User: Here is a nanobody designed against an excisionase-family DNA binding domain-containing protein from Eubacteriales.

Target: MEAMAMKAPEGVFRDYPDVVSVDELCRMLNISTATAYRLLKEQKIDSLRIGHVYKIPKLYVMKYLHLVS

Starting nanobody: EVQLVESGGRLVRTGGSLRLSCAASGFTSNNVIIGWFRQAPGKEREVVAAIDWRSGNAWHADFVKGRFTISRDNAKNTVYLQMNSLKPEDTAVYYCAAIELGSSRSGRPNTYWGQGTQVTVSS

The two are predicted to dock like this:
């Protein structure tokens, strides 16, 4: 569904997909893999978990950074 | 230590223009997102625009798109907010904020705020 106005704000992280991997999350936040998994396990950053793989909507990363309302 | 100093806020008439400046210093790396936020009396603070210092990519909130532009001058470590076509509803204290990525052991970014600069738009 296109036209979602609440899609992750484009621009700041425009070079990343709308749903990011843990490795991409690490680069976005400048954190280690261990820190990223801890944040995800503790639900400090909302995510989708499919099996043992985290899928993190870019919008939720932006919310974590207080860059969206 | 990280310091942010805003300047440029003042009284302007509806339809006018104004440029805000945010002088930033004390960062240990380029892993910083700098944004402009505003808070009108009785309202929640809201993000206006942001720029990722690493990439130079910028973003603007829909309610200011086409009217406000964030930019930076790397040589001066300064971020600007050019505000055009000002409306009375743009009246607020404007804050520069810096989100320093990867700066704490908790994984939470450190966020630094300036003291704010008042923008008042008269009819």
């Amino acid at each position: 569904m296109e036209a979602m106005a609440m899609k992750a704000p484009e621009g700041v992280f425009r070079d990343y997909p709308d749903v990011v991997s843990v490795d991409e999350l690490c680069r976005m936040l400048n954190i280690s893999t261990a820190t990223a998994y801890r944040l995800l396990k503790e639900q400090k950053i909302d995510s989708l978990r499919i099996g043992h793989v985290y899928k993190i909507p870019k919008l939720y990363v932006m919310k974590y950074l207080h860059l969206v309302s | 230590e990280v310091q942010l100093v805003e300047s440029g806020g003042r009284l302007v008439r509806t339809g006018g223009s104004l440029r805000l400046s945010c002088a930033a210093s004390g960062f240990t790396s380029n892993n910083v997102i700098i944004g402009w936020f505003r808070q009108a009396p009785g309202k929640e603070r809201e993000v206006v625009a942001a720029i990722d210092w690493r990439s130079g990519n910028a973003w603007h909130a829909d309610f200011v798109k086409g009217r406000f532009t964030i930019s930076r001058d790397n040589a001066k470590n300064t971020v600007y907010l050019q505000m055009n076509s000002l409306k009375p509803e743009d009246t607020a204290v404007y804050y520069c904020a810096a989100i320093e990525l990867g700066s704490s052991r908790s994984g939470r970014p450190n966020t630094y705020w300036g003291q704010g600069t008042q923008v008042t738009v008269s009819s």

How does it sit?

Expert: With each chain numbered sequentially, CDR1 rests against target F13, N30 and L67. CDR2 follows the target loop from P9 to D15, while binder R54 hydrogen-bonds to the backbone of target R27 and M28. CDR3 covers target L29, Y64, L65 and L67 and reaches target R38. All structures and changes in binding discussed here are computed predictions, unconfirmed by measurement.

User: What does S106→A in CDR3 do?

Expert: It scores below the starting design. The serine's backbone hydrogen-bonds to target R38, but the alanine candidate cannot be placed reliably, so the cause is unclear.

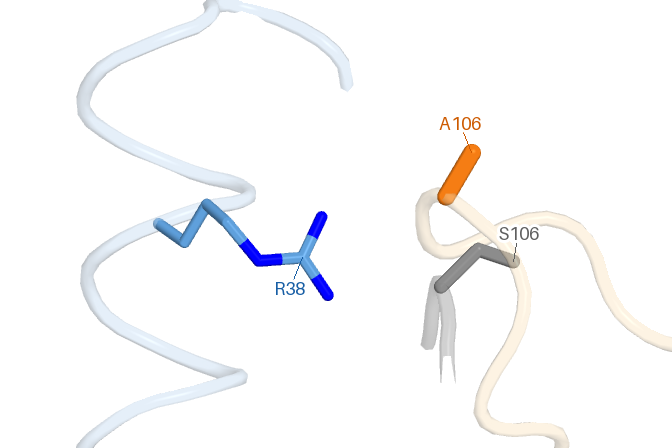
S106→A beside target R38, with the old side chain gray, the new one orange and target residues blue. In every panel, a dashed line is a polar contact in that particular model; a bond that most other predictions lack is treated as absent in the text.

User: And R108→E in the same loop?

Expert: It is predicted to be highly advantageous and is carried forward in the best design so far. Arginine only grazes target Y64, whereas glutamate lies against target L39 and forms a salt bridge with target K44. Complementing that positive charge probably outweighs the loss of backbone hydrogen bonds from binder R105 and G107.

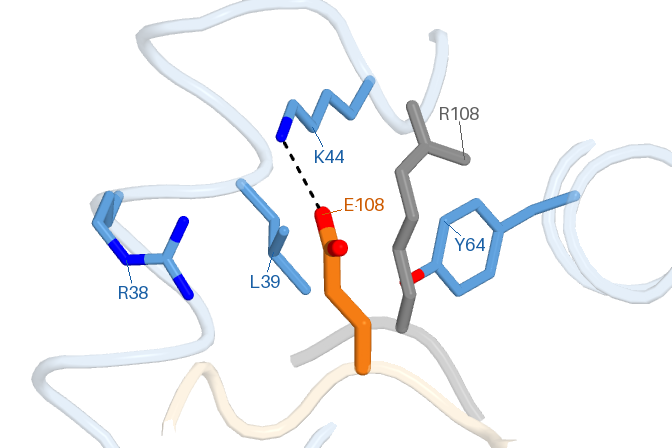
R108→E with target R38, L39, K44 and Y64.

User: How does I33→V in CDR1 fare?

Expert: It is expected to hurt. Isoleucine touches target F13 and L67; valine keeps L67 but trades F13 for V12. The shorter side chain may fill this hydrophobic patch less well.

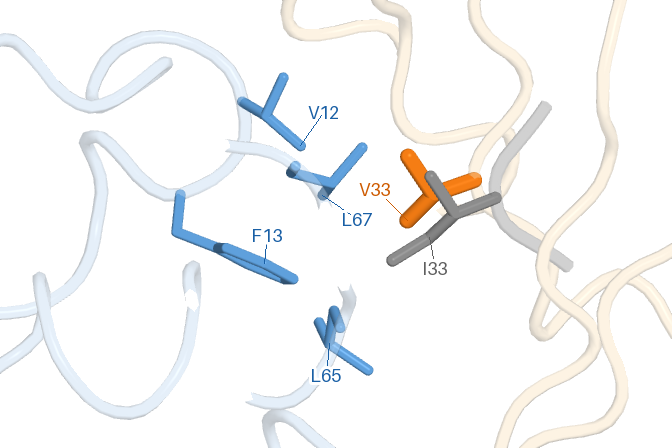
I33→V with target V12, F13, L65 and L67.

User: What about D52→R in CDR2?

Expert: This candidate scores below the best design so far. Aspartate only brushes target V12 and F13, while arginine hydrogen-bonds to the V12 backbone. Other contacts form too, but binder N31 leaves target N30 and binder R54 loses its bond to target R27, which may cost more.

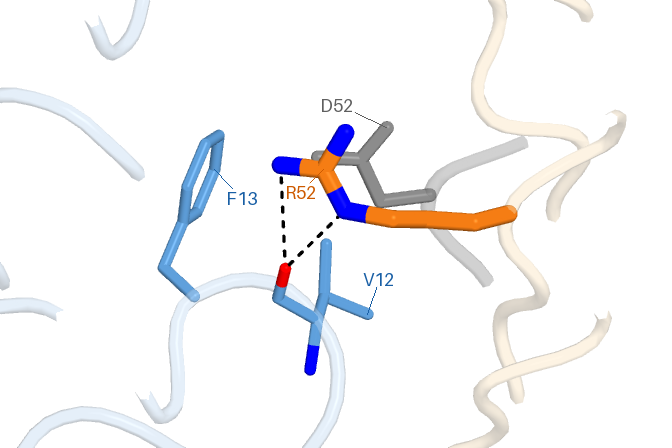
D52→R beside target V12 and F13.

User: And N31→E in CDR1?

Expert: It is predicted to be very damaging. Either residue touches target N30, but binder R54 loses its hydrogen bonds to target R27 and M28, as does binder N57 to target D15. The harm therefore seems to arise indirectly, in CDR2.

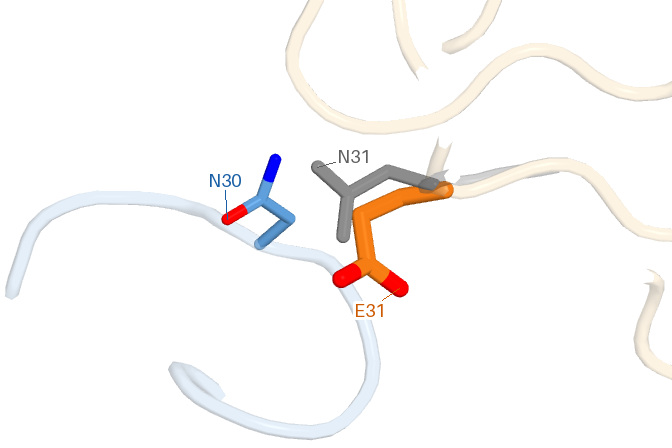
N31→E beside target N30.

User: What happens with L101→F in CDR3?

Expert: It scores far below the best design so far. Phenylalanine retains leucine's contacts with target L29 and L65, but the nanobody shifts. CDR2 gains contacts, while binder positions 101 and 102 lose their backbone hydrogen bonds to target N30 and L29. The ring may be too bulky for that close approach.

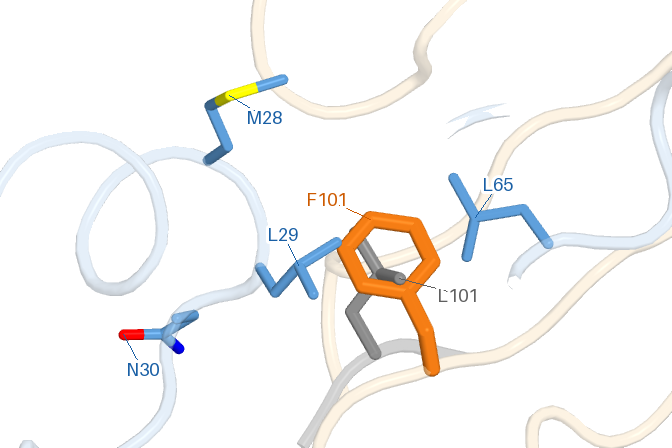
L101→F with target M28, L29, N30 and L65.

User: How about N57→D in CDR2?

Expert: It is expected to hurt badly. Asparagine hydrogen-bonds to target R14 and D15; aspartate bonds to the R14 backbone but loses D15. Repulsion between the aspartates is a plausible cause.

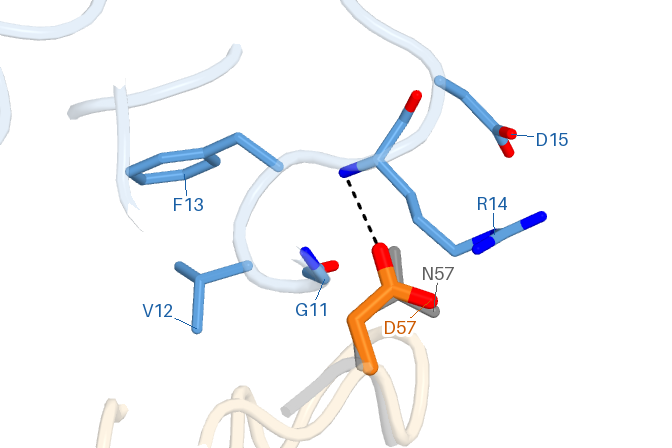
N57→D along the target loop from G11 to D15.

User: And its neighbor, A58→Q?

Expert: The replacement is predicted to be tolerated, with no real gain, so alanine stays. The position's backbone hydrogen bond moves from target G11 to V12. Such main-chain pairing probably depends little on the side chain.

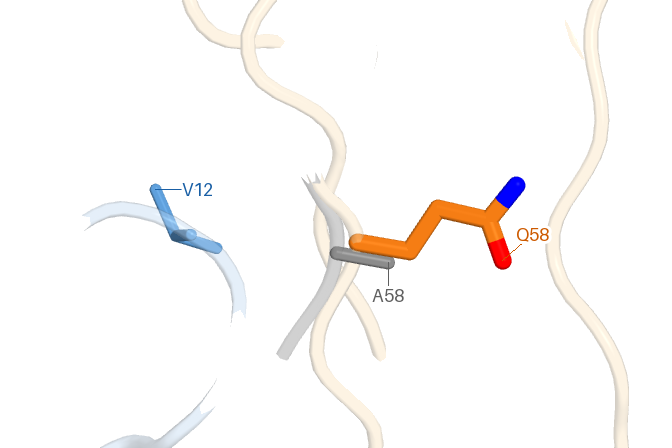
A58→Q beside target V12.

User: What does I33→P do in CDR1?

Expert: It is predicted to be very harmful. No dependable pose emerges to compare with isoleucine's packing against target F13 and L67. Proline may distort the backbone and, like valine, has less reach.

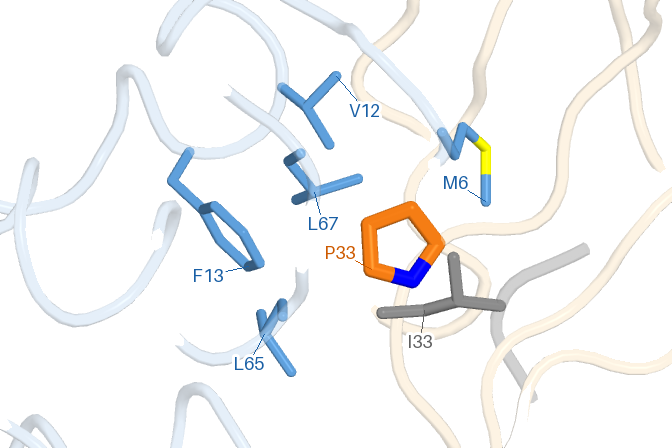
I33→P with target M6, V12, F13, L65 and L67.

User: And G107→Y in CDR3?

Expert: That scores far below the best design so far. Glycine sits at the edge of contact with target I31, T35 and R38. There may be no room for tyrosine, though this candidate's placement is uncertain.

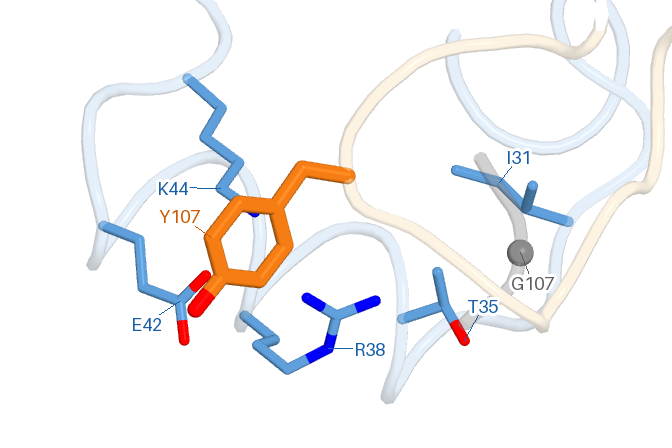
G107→Y laid onto the earlier pose, near target I31, T35 and R38.

User: What about W59→V in CDR2?

Expert: It is predicted to be helpful, and joins E108 in the best design so far. Valine keeps tryptophan's contacts with target V12 and M62 while giving up G11. Binder I51 now meets target A8, and binder A58 pairs with the backbone of target V12, although contacts with target D15, L29 and L67 are lost elsewhere. A smaller side chain may let the target loop settle closer.

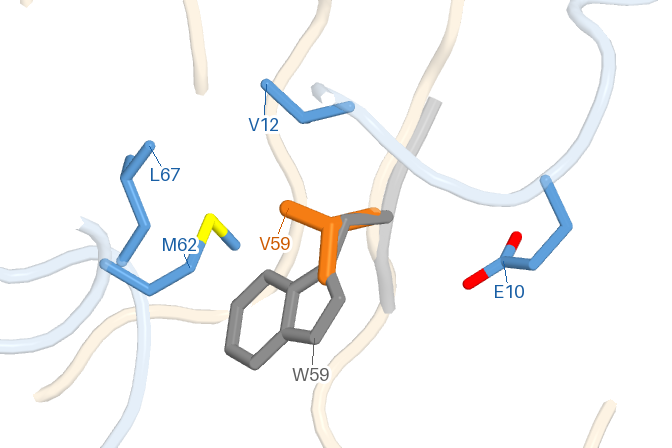
W59→V, with the old binder laid onto the new pose, near target E10, V12, M62 and L67.

User: How does N30→S in the binder's CDR1 fare?

Expert: It scores about level and is not kept. Neither residue has a lasting contact with the target, which fits that result.

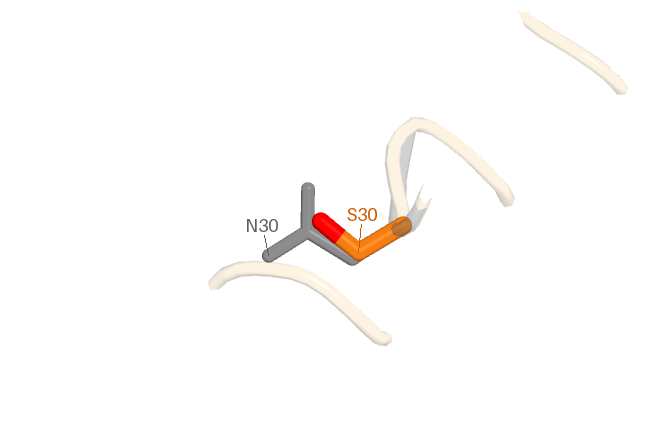
N30→S, with no target residue close enough to draw.

User: And N57→M in CDR2?

Expert: It is predicted to be harmless but no better, so asparagine stays. In the best design so far, asparagine simply rests against target R14; methionine also reaches target G11 and V12, while contacts elsewhere come and go. This suggests that aspartate's problem is its charge, although that replacement is made on an earlier design.

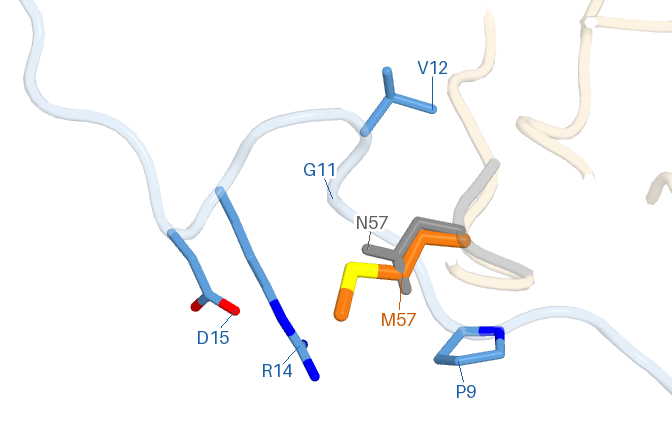
N57→M with target G11, V12, R14 and D15.

User: What happens with G102→L in CDR3?

Expert: It is expected to hurt severely. Glycine pairs its backbone with that of target L29. Leucine might obstruct this, but the candidate has no trustworthy pose to show it.

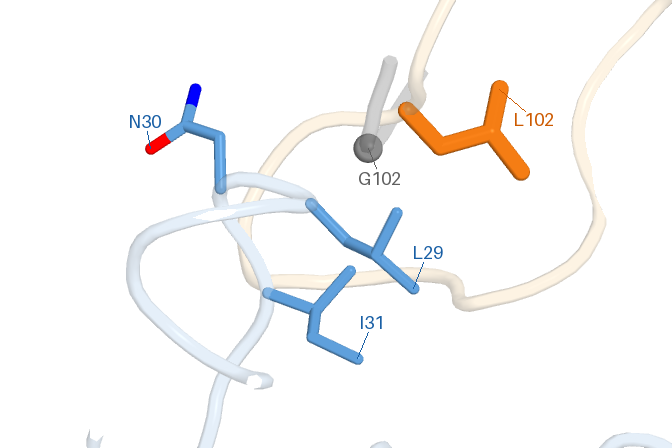
G102→L with target L29, N30 and I31.

User: How about R54→I in CDR2?

Expert: The replacement is predicted to be highly damaging. Arginine hydrogen-bonds to the backbone of target R27 and M28, near a helix end. Isoleucine's side chain cannot do so and finds no stable partner. Despite new packing elsewhere, binder A58 also loses its backbone pairing with target P9 and G11.

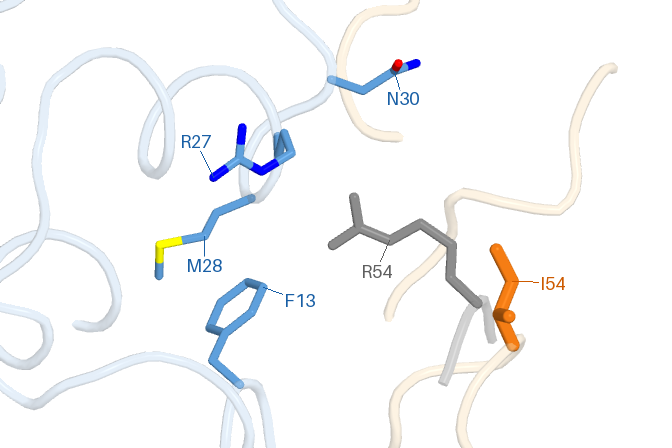
R54→I with target F13, R27, M28 and N30.

User: And S106→D in CDR3?

Expert: It scores about the same as the best design so far, which keeps serine. The backbone hydrogen bond to target R38 persists. Given alanine's result, a polar side chain may suit this loop, though the contacts do not show why.

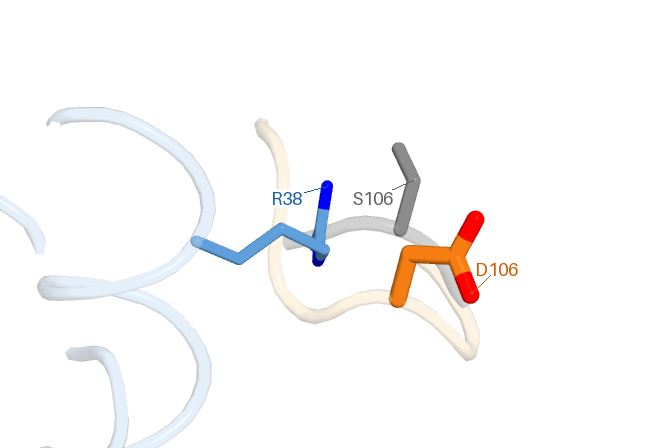
S106→D beside target R38.

User: What does V59→I do in CDR2?

Expert: It is expected neither to help nor to hurt, and valine stays. Both touch target V12 and M62, suggesting that either compact, branched side chain fits.

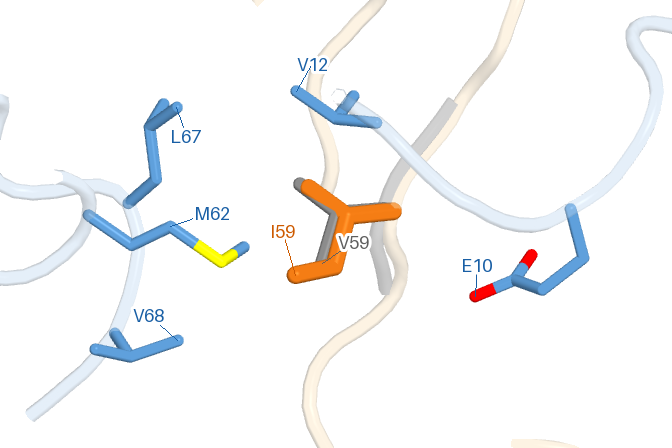
V59→I with target V12, M62, L67 and V68.

User: And D52→Y in the same loop?

Expert: This candidate scores far below the best design so far. Tyrosine adds target F13 to aspartate's contact with V12, and packing grows elsewhere, but binder I51 leaves target A8 and binder R54 loses its bonds to target R27 and M28. As with arginine here, bulk appears to disturb R54.

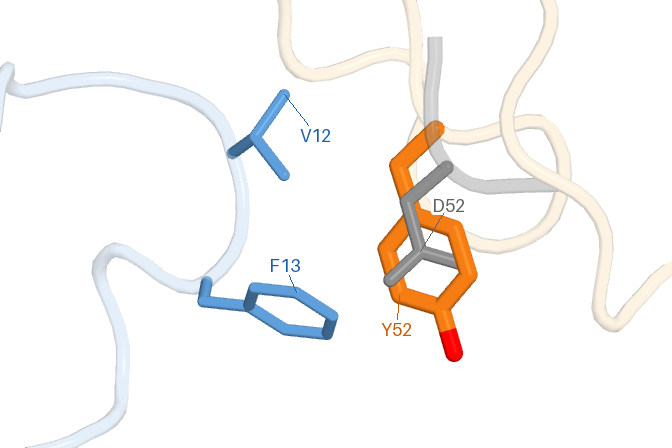
D52→Y beside target V12 and F13.

User: Which design comes out best overall?

Expert: The one carrying W59→V/R108→E, which scores far above the start and has a confidently predicted interface.

Final nanobody: EVQLVESGGRLVRTGGSLRLSCAASGFTSNNVIIGWFRQAPGKEREVVAAIDWRSGNAVHADFVKGRFTISRDNAKNTVYLQMNSLKPEDTAVYYCAAIELGSSRSGEPNTYWGQGTQVTVSS

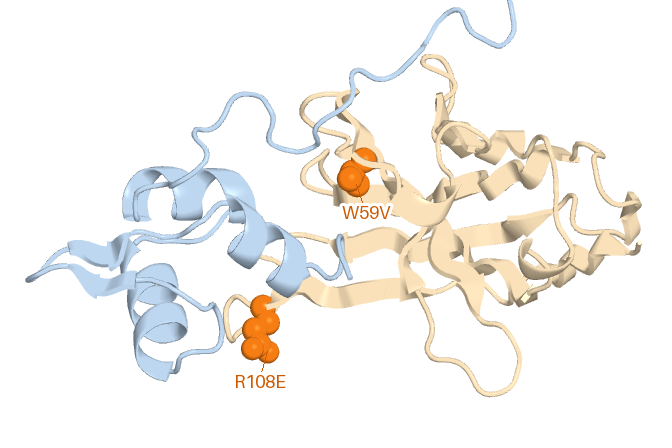
The final complex, with the target pale blue, the binder pale orange and the W59→V/R108→E side chains as orange spheres.

User: What does this target want from a binder?

Expert: The predictions favor glutamate at binder position 108, facing target K44, and a compact hydrophobic residue at 59, against target V12 and M62. They also favor keeping binder I33 and L101 against target L67 and L65, and binder N31 beside target N30.

Hydrogen bonds to the target's backbone appear central: binder R54 reaches target R27 and M28, binder G102 pairs with target L29, and binder A58 follows the target loop around G11. Extra packing does not compensate in the candidates that break the R54 or G102 bonds.

On the binder, the predictions disfavor bulk at 52, 102 and 107, phenylalanine at 101, acidic residues at 31 and 57, valine or proline at 33, and alanine at 106. They leave room for serine at 30, methionine at 57, glutamine at 58 and aspartate at 106.